Side-chain replacements in a minibinder against an SRPBCC family protein

A tyrosine stood out on one strand of the target, next to a phenylalanine and a cluster of methionines, in a site that also took in polar loops and a helix. The target was an SRPBCC family protein from the Terrabacteria group, or possibly one domain of it, and the binder was a helical protein of 78 residues.

Target sequence: MVNYKISMDINKPINEVVSLYTNLGRMTEWEPGLKEIIETKGKLFNTGSEGVLVFHYQNQEMRMKTFVESNQLPKQITIIYEMMGTWNRCVNNFKQVNAITVWEMNVEFRFSKPTETPKEKFIEQTTSGMKLFKAFVEQN

Starting binder: SIEELLKLAKWLIKIAKLILASGVKGGNLPLIVIQIIKAIFSDVENYEDKEAYLKYKGILEEYKKEFNKVEKKILESS

Backbone model:
């Protein structure tokens, strides 16, 4: 099990940030490799909803299950991702401070086997992904 | 079976190579793929049928060598 927290400022008001984070039609613009989001239960991102994220790399397809554990937006949304025995829970906290949004992600990974990959590598990759969303929001 | 496990590992190594070649870095997907491949290798190494393991051990070591190169590049690019 790997747990960590990352905080990042987004230079936009909270409602704009949250609106883009949950915009299904635009997720393919900032999530690398994502081609399609399939709703499998309810409507994303309502609490209890489920979907499948479909990634493409050339002619290969990967699917990741997603489940919205809790939607308390604009303040918080908790999303669980699952693929082939790897489980990932992301608690997203948003707070407006003056004209910007402070975004904090609490990340938990659970693996089918113990990992030897250092926590720092998980933090680096998650931070890089968060920077992509930040750039997307700030360039709109 | 070991054959099915190794086929899956080979496919995931191909995915990892394609992720690396895409040039876009970040997110948790590359780490998830790496961890799944490692879990498969562990399942093959600990397979109950030792005769089956010995039959496929050479292929396992070949795939581990290929995977180690891809893993190193992915972890260095973050």
């Amino acid at each position: 099990m790997v747990n960590y927290k990352i905080s990042m400022d987004i230079n936009k008001p909270i409602n704009e940030v949250v609106s883009l984070y949950t915009n299904l039609g635009r997720m393919t613009e900032w999530e690398p490799g994502l081609k399609e989001i399939i709703e499998t239960k309810g409507k994303l991102f309502n609490t209890g909803s489920e979907g499948v994220l479909v990634f493409h790399y050339q002619n290969q397809e990967m699917r990741m299950k997603t489940f919205v554990e809790s939607n308390q937006l604009p303040k918080q949304i908790t999303i669980i991702y699952e693929m082939m025995g790897t489980w990932n829970r992301c608690v997203n906290n948003f707070k407006q401070v003056n004209a910007i949004t402070v975004w904090e992600m609490n990340v938990e990974f659970r693996f089918s086997k113990p990992t030897e990959t250092p926590k720092e590598k998980f933090i680096e990759q998650t931070t890089s992904g968060m920077k992509l969303f930040k750039a997307f929001v700030e360039q709109n | 079976s070991i054959e099915e496990l190794l086929k899956l590992a080979k496919w995931l190594i191909k995915i990892a190579k394609l992720i690396l070649a895409s040039g876009v870095k970040g997110g948790n997907l590359p780490l998830i793929v790496i961890q799944i491949i490692k879990a498969i290798f562990s399942d093959v190494e600990n397979y109950e049928d030792k005769e089956a393991y010995l039959k496929y051990k050479g292929i396992l070591e070949e795939y581990k060598k290929e995977f180690n190169k891809v893993e190193k590049k992915i972890l260095e690019s973050s």

The structures and binding effects described here were all computed, so they are plausible estimates and not measurements.

At the start, the binder's first helix lay against the target's Tyr57, Gln60, Met62 and Met84. Its second helix ran from the target's Phe55 and Met83, past Phe109 and Phe111, to the loop carrying Lys113, Thr115 and Thr117. The loop between those helices and the binder's C-terminal end both reached the target helix around Gln125. Each trial was made on, and compared with, the best design up to that point, called the parent.

1. The I15M replacement raised predicted affinity. In the binder's first helix, Ile15 had rested against the target's Gln60 and Met62, and methionine kept these neighbours while also reaching Tyr57. A flexible side chain with no branch next to the backbone may have fitted this surface more easily, and it generally suits a helix better. This design became the parent.

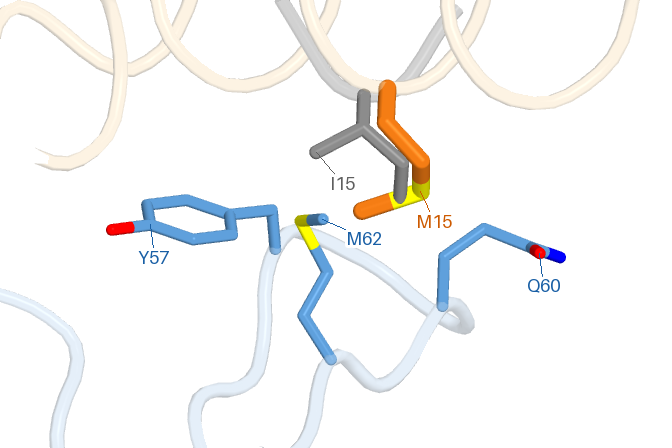
I15M beside the target's Tyr57, Gln60 and Met62, with the old side chain gray, the new one orange and target residues blue. Dashes in these pictures mark polar contacts in a single prediction; a bond that most other predictions lack is treated as absent in the text.

2. Together, L12I and V33I were predicted to impair binding severely. Position 12, in the first helix, still touched the target's Met84, and position 33, in the second, still touched Met62, so the contacts offered little explanation. Moving a branch or adding a methyl group may have disturbed a close fit, but neither replacement could be blamed individually. Both were dropped.

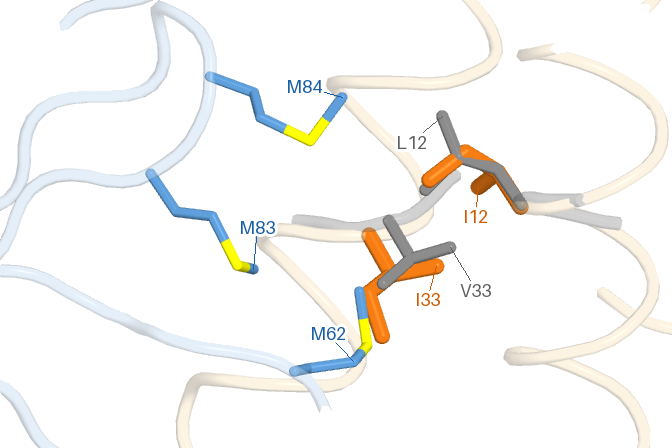
L12I and V33I with the target's Met62, Met83 and Met84.

3. With Q35M, predicted affinity was much lower. Gln35, in the binder's second helix, had lain against the target's Phe111 and Thr115 and hydrogen-bonded to the latter. Methionine made nonpolar contact with Phe111, Thr117 and Phe122 but lost the hydrogen bond. The likely lesson was that this target loop needed a polar partner, for which hydrophobic packing was no substitute. The parent kept glutamine.

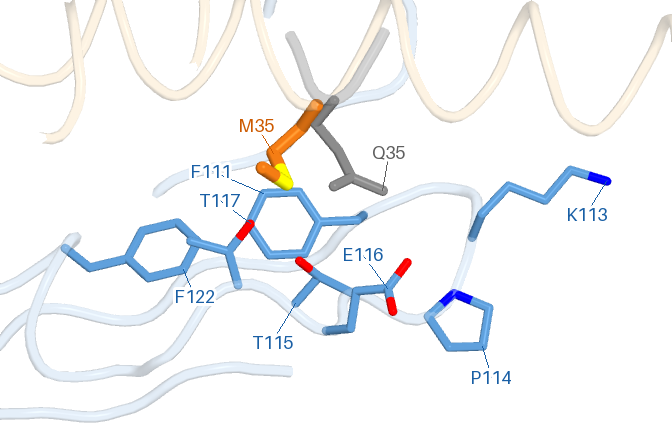
Q35M among the target's Phe111, Thr115, Thr117 and Phe122.

4. Predicted affinity was essentially unchanged by S78N. The binder's terminal serine had hydrogen-bonded to Lys121 and Glu124 on the target helix, whereas asparagine bonded to Gln125. Trading polar partners at a presumably mobile chain end seemed to matter little, and serine stayed.

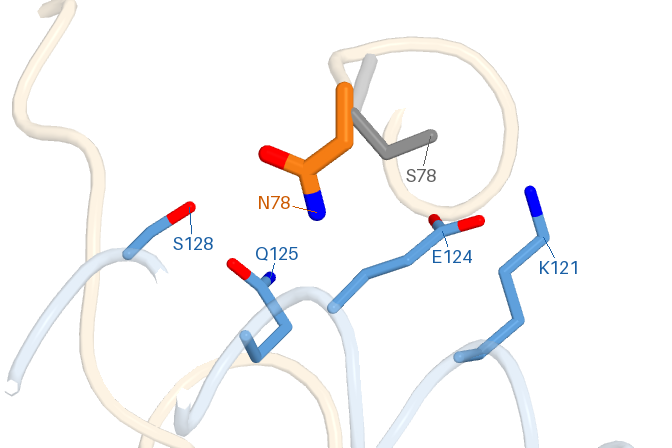
S78N near the target's Lys121, Glu124 and Gln125.

5. L29N was predicted to improve binding. At the start of the binder's second helix, Leu29 had sat against the target's Phe55, Tyr57 and Met83. Asparagine stayed against Phe55, touched Met62 in place of Met83 and formed a hydrogen bond to Tyr57. Although the surroundings were largely hydrophobic, tyrosine has a polar hydroxyl, and giving this residue a partner probably outweighed the loss of leucine's bulk. The replacement joined I15M in the parent.

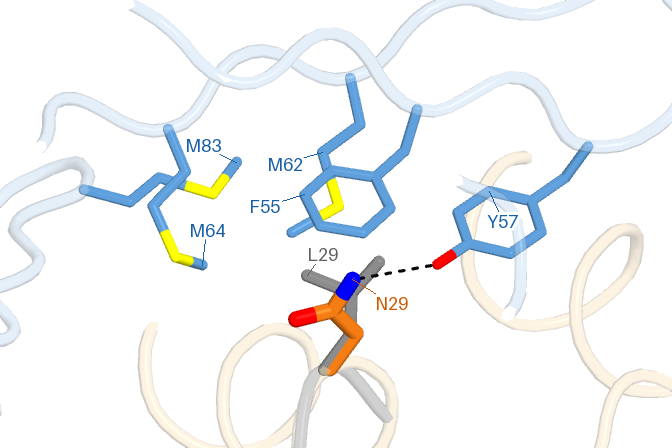
L29N with the target's Phe55, Tyr57, Met62 and Met83.

6. The L18V replacement left predicted affinity about level. Valine, in the first helix, met the same target residues as leucine had: Tyr57, Gln58 and Gln60. The binder's Trp11 lost its contact with Gln60 and Met15 its contact with Tyr57, at no evident cost. A smaller side chain was apparently enough here, but with nothing gained, leucine was retained.

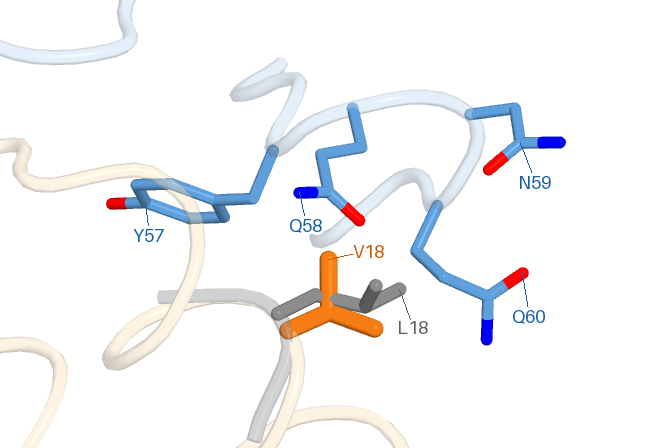
L18V beside the target's Tyr57, Gln58 and Gln60.

7. When P30D and Q35N were combined, predicted affinity was higher. Both lay in the binder's second helix. Pro30 had made no consistent contact with the target, while aspartate hydrogen-bonded to Gln125. The shorter amide at position 35 stayed against Phe111 and kept a hydrogen bond to Thr115, exchanging bonds to the target backbone at Lys113 and Pro114 for one to Thr117. The binder's Leu31 also gained contact with Thr117. Better polar pairing was a plausible cause, though the credit could not be divided between the replacements. Both were carried forward.

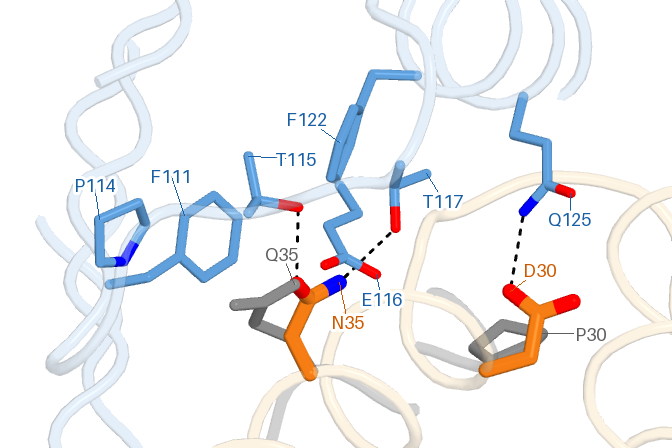
P30D and Q35N with the target's Phe111, Thr115, Thr117 and Gln125.

8. The pair V33M and S77W lowered predicted affinity. Methionine at position 33 added the target's Met83 to the existing Met62 contact. Near the binder's C-terminus, the backbone of Ser77 had hydrogen-bonded to the target's Lys121, which tryptophan only grazed. The binder also lost a bond from the Gly27 backbone to Gln125, and Asn29 came away from Phe55. Either larger side chain might have nudged the binder out of position, and neither was kept.

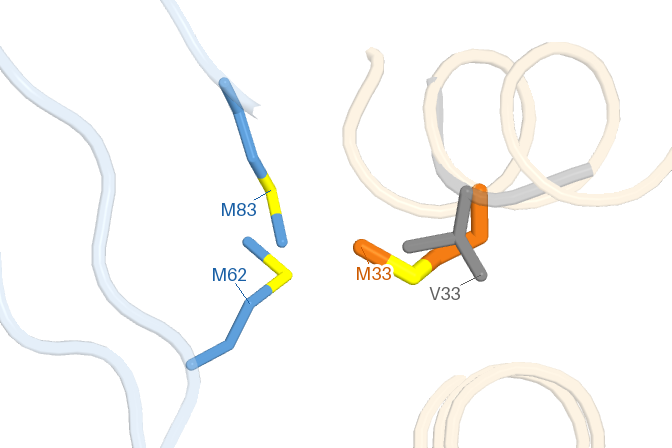
V33M next to the target's Met62 and Met83.

9. Making L8V and W11I together had no clear effect on predicted binding. In this parent, both first-helix residues were marginal to the interface, with Leu8 brushing the target's Met84 and Trp11 brushing Gln60, Glu61 and Met84. Valine remained just as distant, and Ile11 made a backbone hydrogen bond to Gln60. Large side chains seemed dispensable at this end of the helix, but the parent stood.

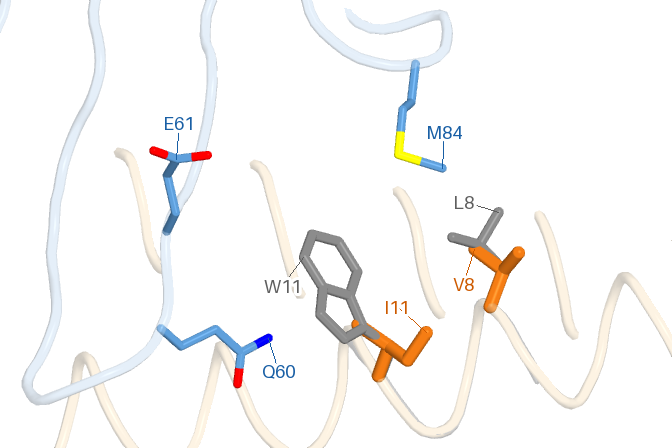
L8V and W11I near the target's Gln60, Glu61 and Met84.

10. G26L was predicted to impair binding. Gly26, in the loop before the binder's second helix, had only skimmed the target's Pro32 and the helix from Gln125 to Leu132. Leucine settled against Pro32, Ser128 and Leu132, so the added contacts did not account for the result. The loop may have needed a backbone shape that glycine adopts more easily, or the space may have been too tight. Glycine remained.

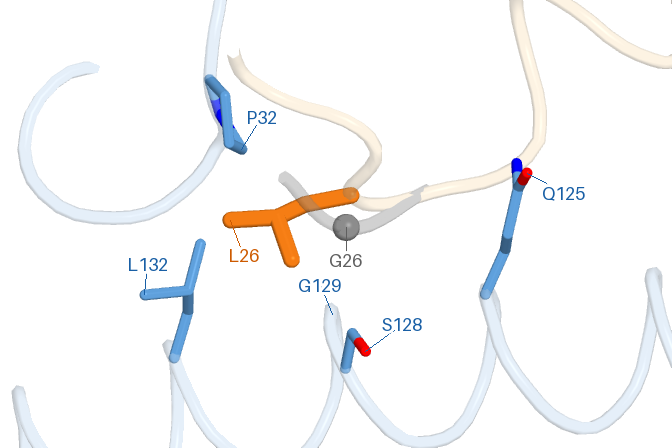
G26L facing the target's Pro32, Ser128 and Leu132.

11. After M15L, predicted affinity was about the same. Leucine kept the contacts with the target's Gln60 and Met62 but did not reach Tyr57. That suggested the gain in trial 1 owed less to touching the tyrosine than to removing isoleucine's branch beside the backbone, although the parent had changed in between. Methionine was kept.

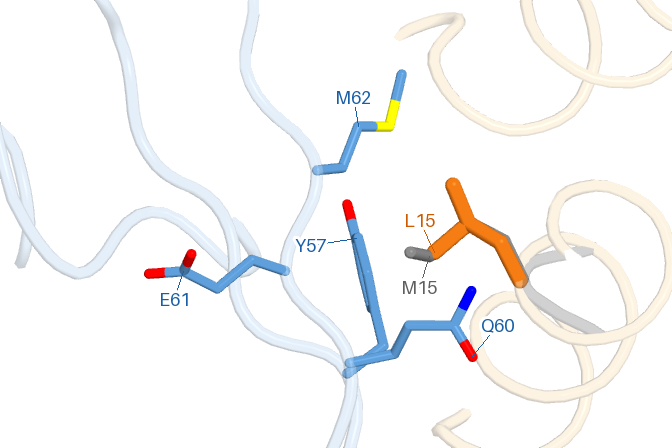
M15L with the target's Tyr57, Gln60 and Met62.

12. L18K made little difference to predicted affinity. In the current parent, Leu18 touched the target's Gln58 and Gln60, and lysine touched both of these plus Tyr57. Its flexible carbon chain could presumably stand in for leucine while leaving the charge in water. The replacement was not adopted.

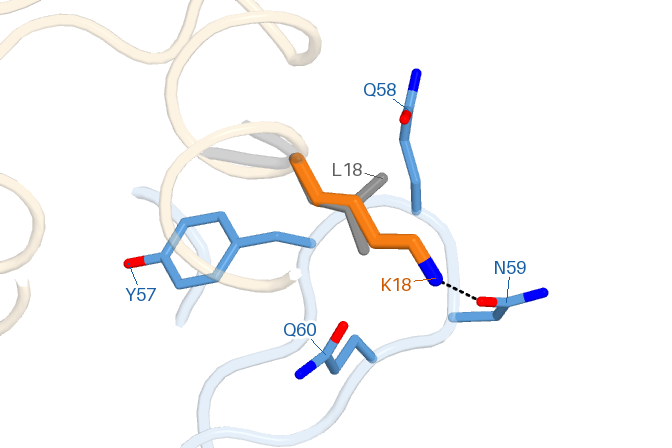
L18K alongside the target's Tyr57, Gln58 and Gln60.

13. Predicted affinity fell with D30E and A39L, both in the second helix. Glutamate preserved aspartate's hydrogen bond to the target's Gln125, and leucine touched Ser112 as well as alanine's neighbour, Lys113. However, the binder lost a bond from the Gly27 backbone to Gln125 and the salt bridge from Asp43 to Lys113. Extra length at either position could have crowded its neighbours, and the trial did not separate the two. The parent was unchanged.

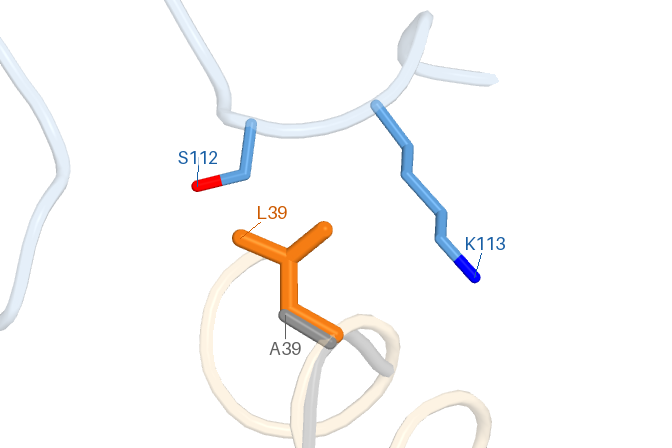
A39L against the target's Ser112 and Lys113.

14. The K14R replacement was roughly neutral for predicted binding. Lys14, in the first helix, had scarcely reached the target's Gln60, whereas arginine lay against it and hydrogen-bonded to both it and Asn59. Such bonds at the rim of an interface compete with water, which may be why they brought no benefit. Lysine stayed.

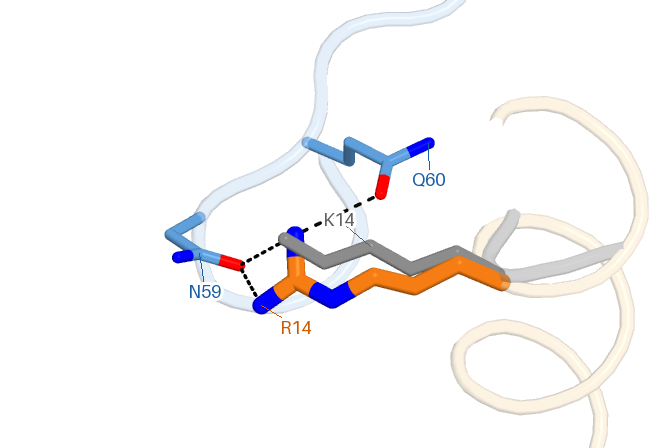
K14R with the target's Asn59 and Gln60.

15. L18F made predicted affinity much lower. Phenylalanine added the target's Tyr57 to leucine's contacts with Gln58 and Gln60, just as lysine had. Farther away, the binder's Gly27 lost a backbone hydrogen bond to Gln125, and its Leu31 lost contact with Thr117. Since valine and lysine were tolerated, the broad, rigid ring may have shifted the binder and loosened the other side of the interface. It was discarded.

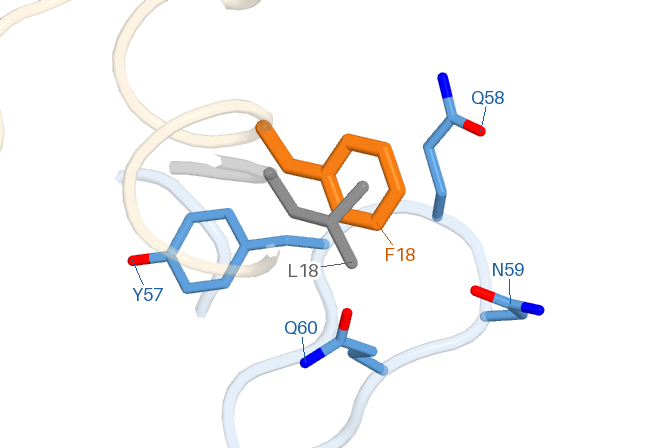
L18F next to the target's Tyr57, Gln58 and Gln60.

16. With D43W, predicted affinity barely moved. Asp43, late in the second helix, had formed a salt bridge with the target's Lys113. Tryptophan gave this up and only brushed Ser112, and the binder's Ala39 also lost touch with Lys113. The salt bridge therefore seemed to contribute little, making it an unlikely sole cause of the decline in trial 13. Aspartate was retained.

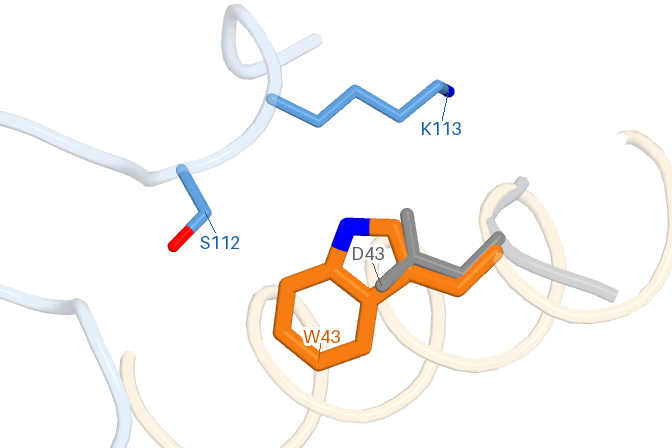
D43W near the target's Ser112 and Lys113.

The best design overall came from trial 7 and carried I15M, L29N, P30D and Q35N. Its predicted affinity was much higher than that of the starting binder, and its interface was modelled with confidence.

Final binder: SIEELLKLAKWLIKMAKLILASGVKGGNNDLIVINIIKAIFSDVENYEDKEAYLKYKGILEEYKKEFNKVEKKILESS

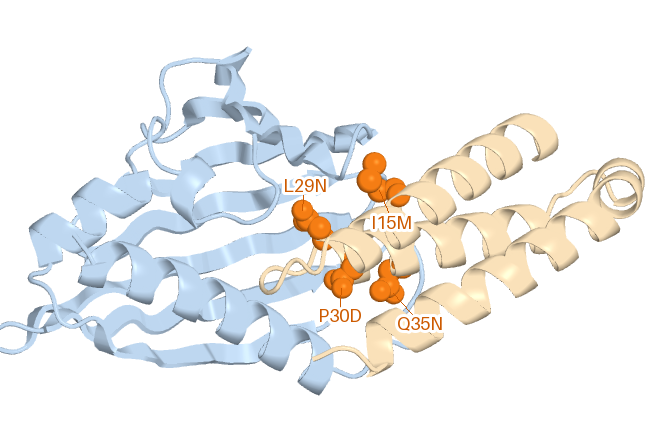
The whole final complex, with the target pale blue, the binder pale orange and side chains that differ from the start shown as orange spheres.

The predictions favored a hydrophobic centre with well-placed, short polar side chains. The binder's Leu12, Val33 and Ile36 covered the target's methionines, Ile19 met Tyr57, Ile32 met Phe109, and Leu31 lay against Phe122. Of these, only positions 12 and 33 were varied, and only in paired trials. Position 15 suited methionine or leucine. The favored polar residues were asparagine at 29 for the target's Tyr57 and an amide at 35 for its Thr115 loop, with Asn35 and Asp30, which bonded to Gln125, supported as a pair.

The predictions argued against methionine at binder position 35, leucine in place of Gly26 and phenylalanine at 18, and more tentatively against enlarging Val33 or Ala39. They also favored preserving the Gly27 backbone's hydrogen bonding to the target's Gln125, which was reduced in several designs with lower predicted affinity. Binder positions 8, 11, 14, 43 and 78 tolerated the replacements tried, and extra bulk or extra contacts alone did not reliably improve predicted binding.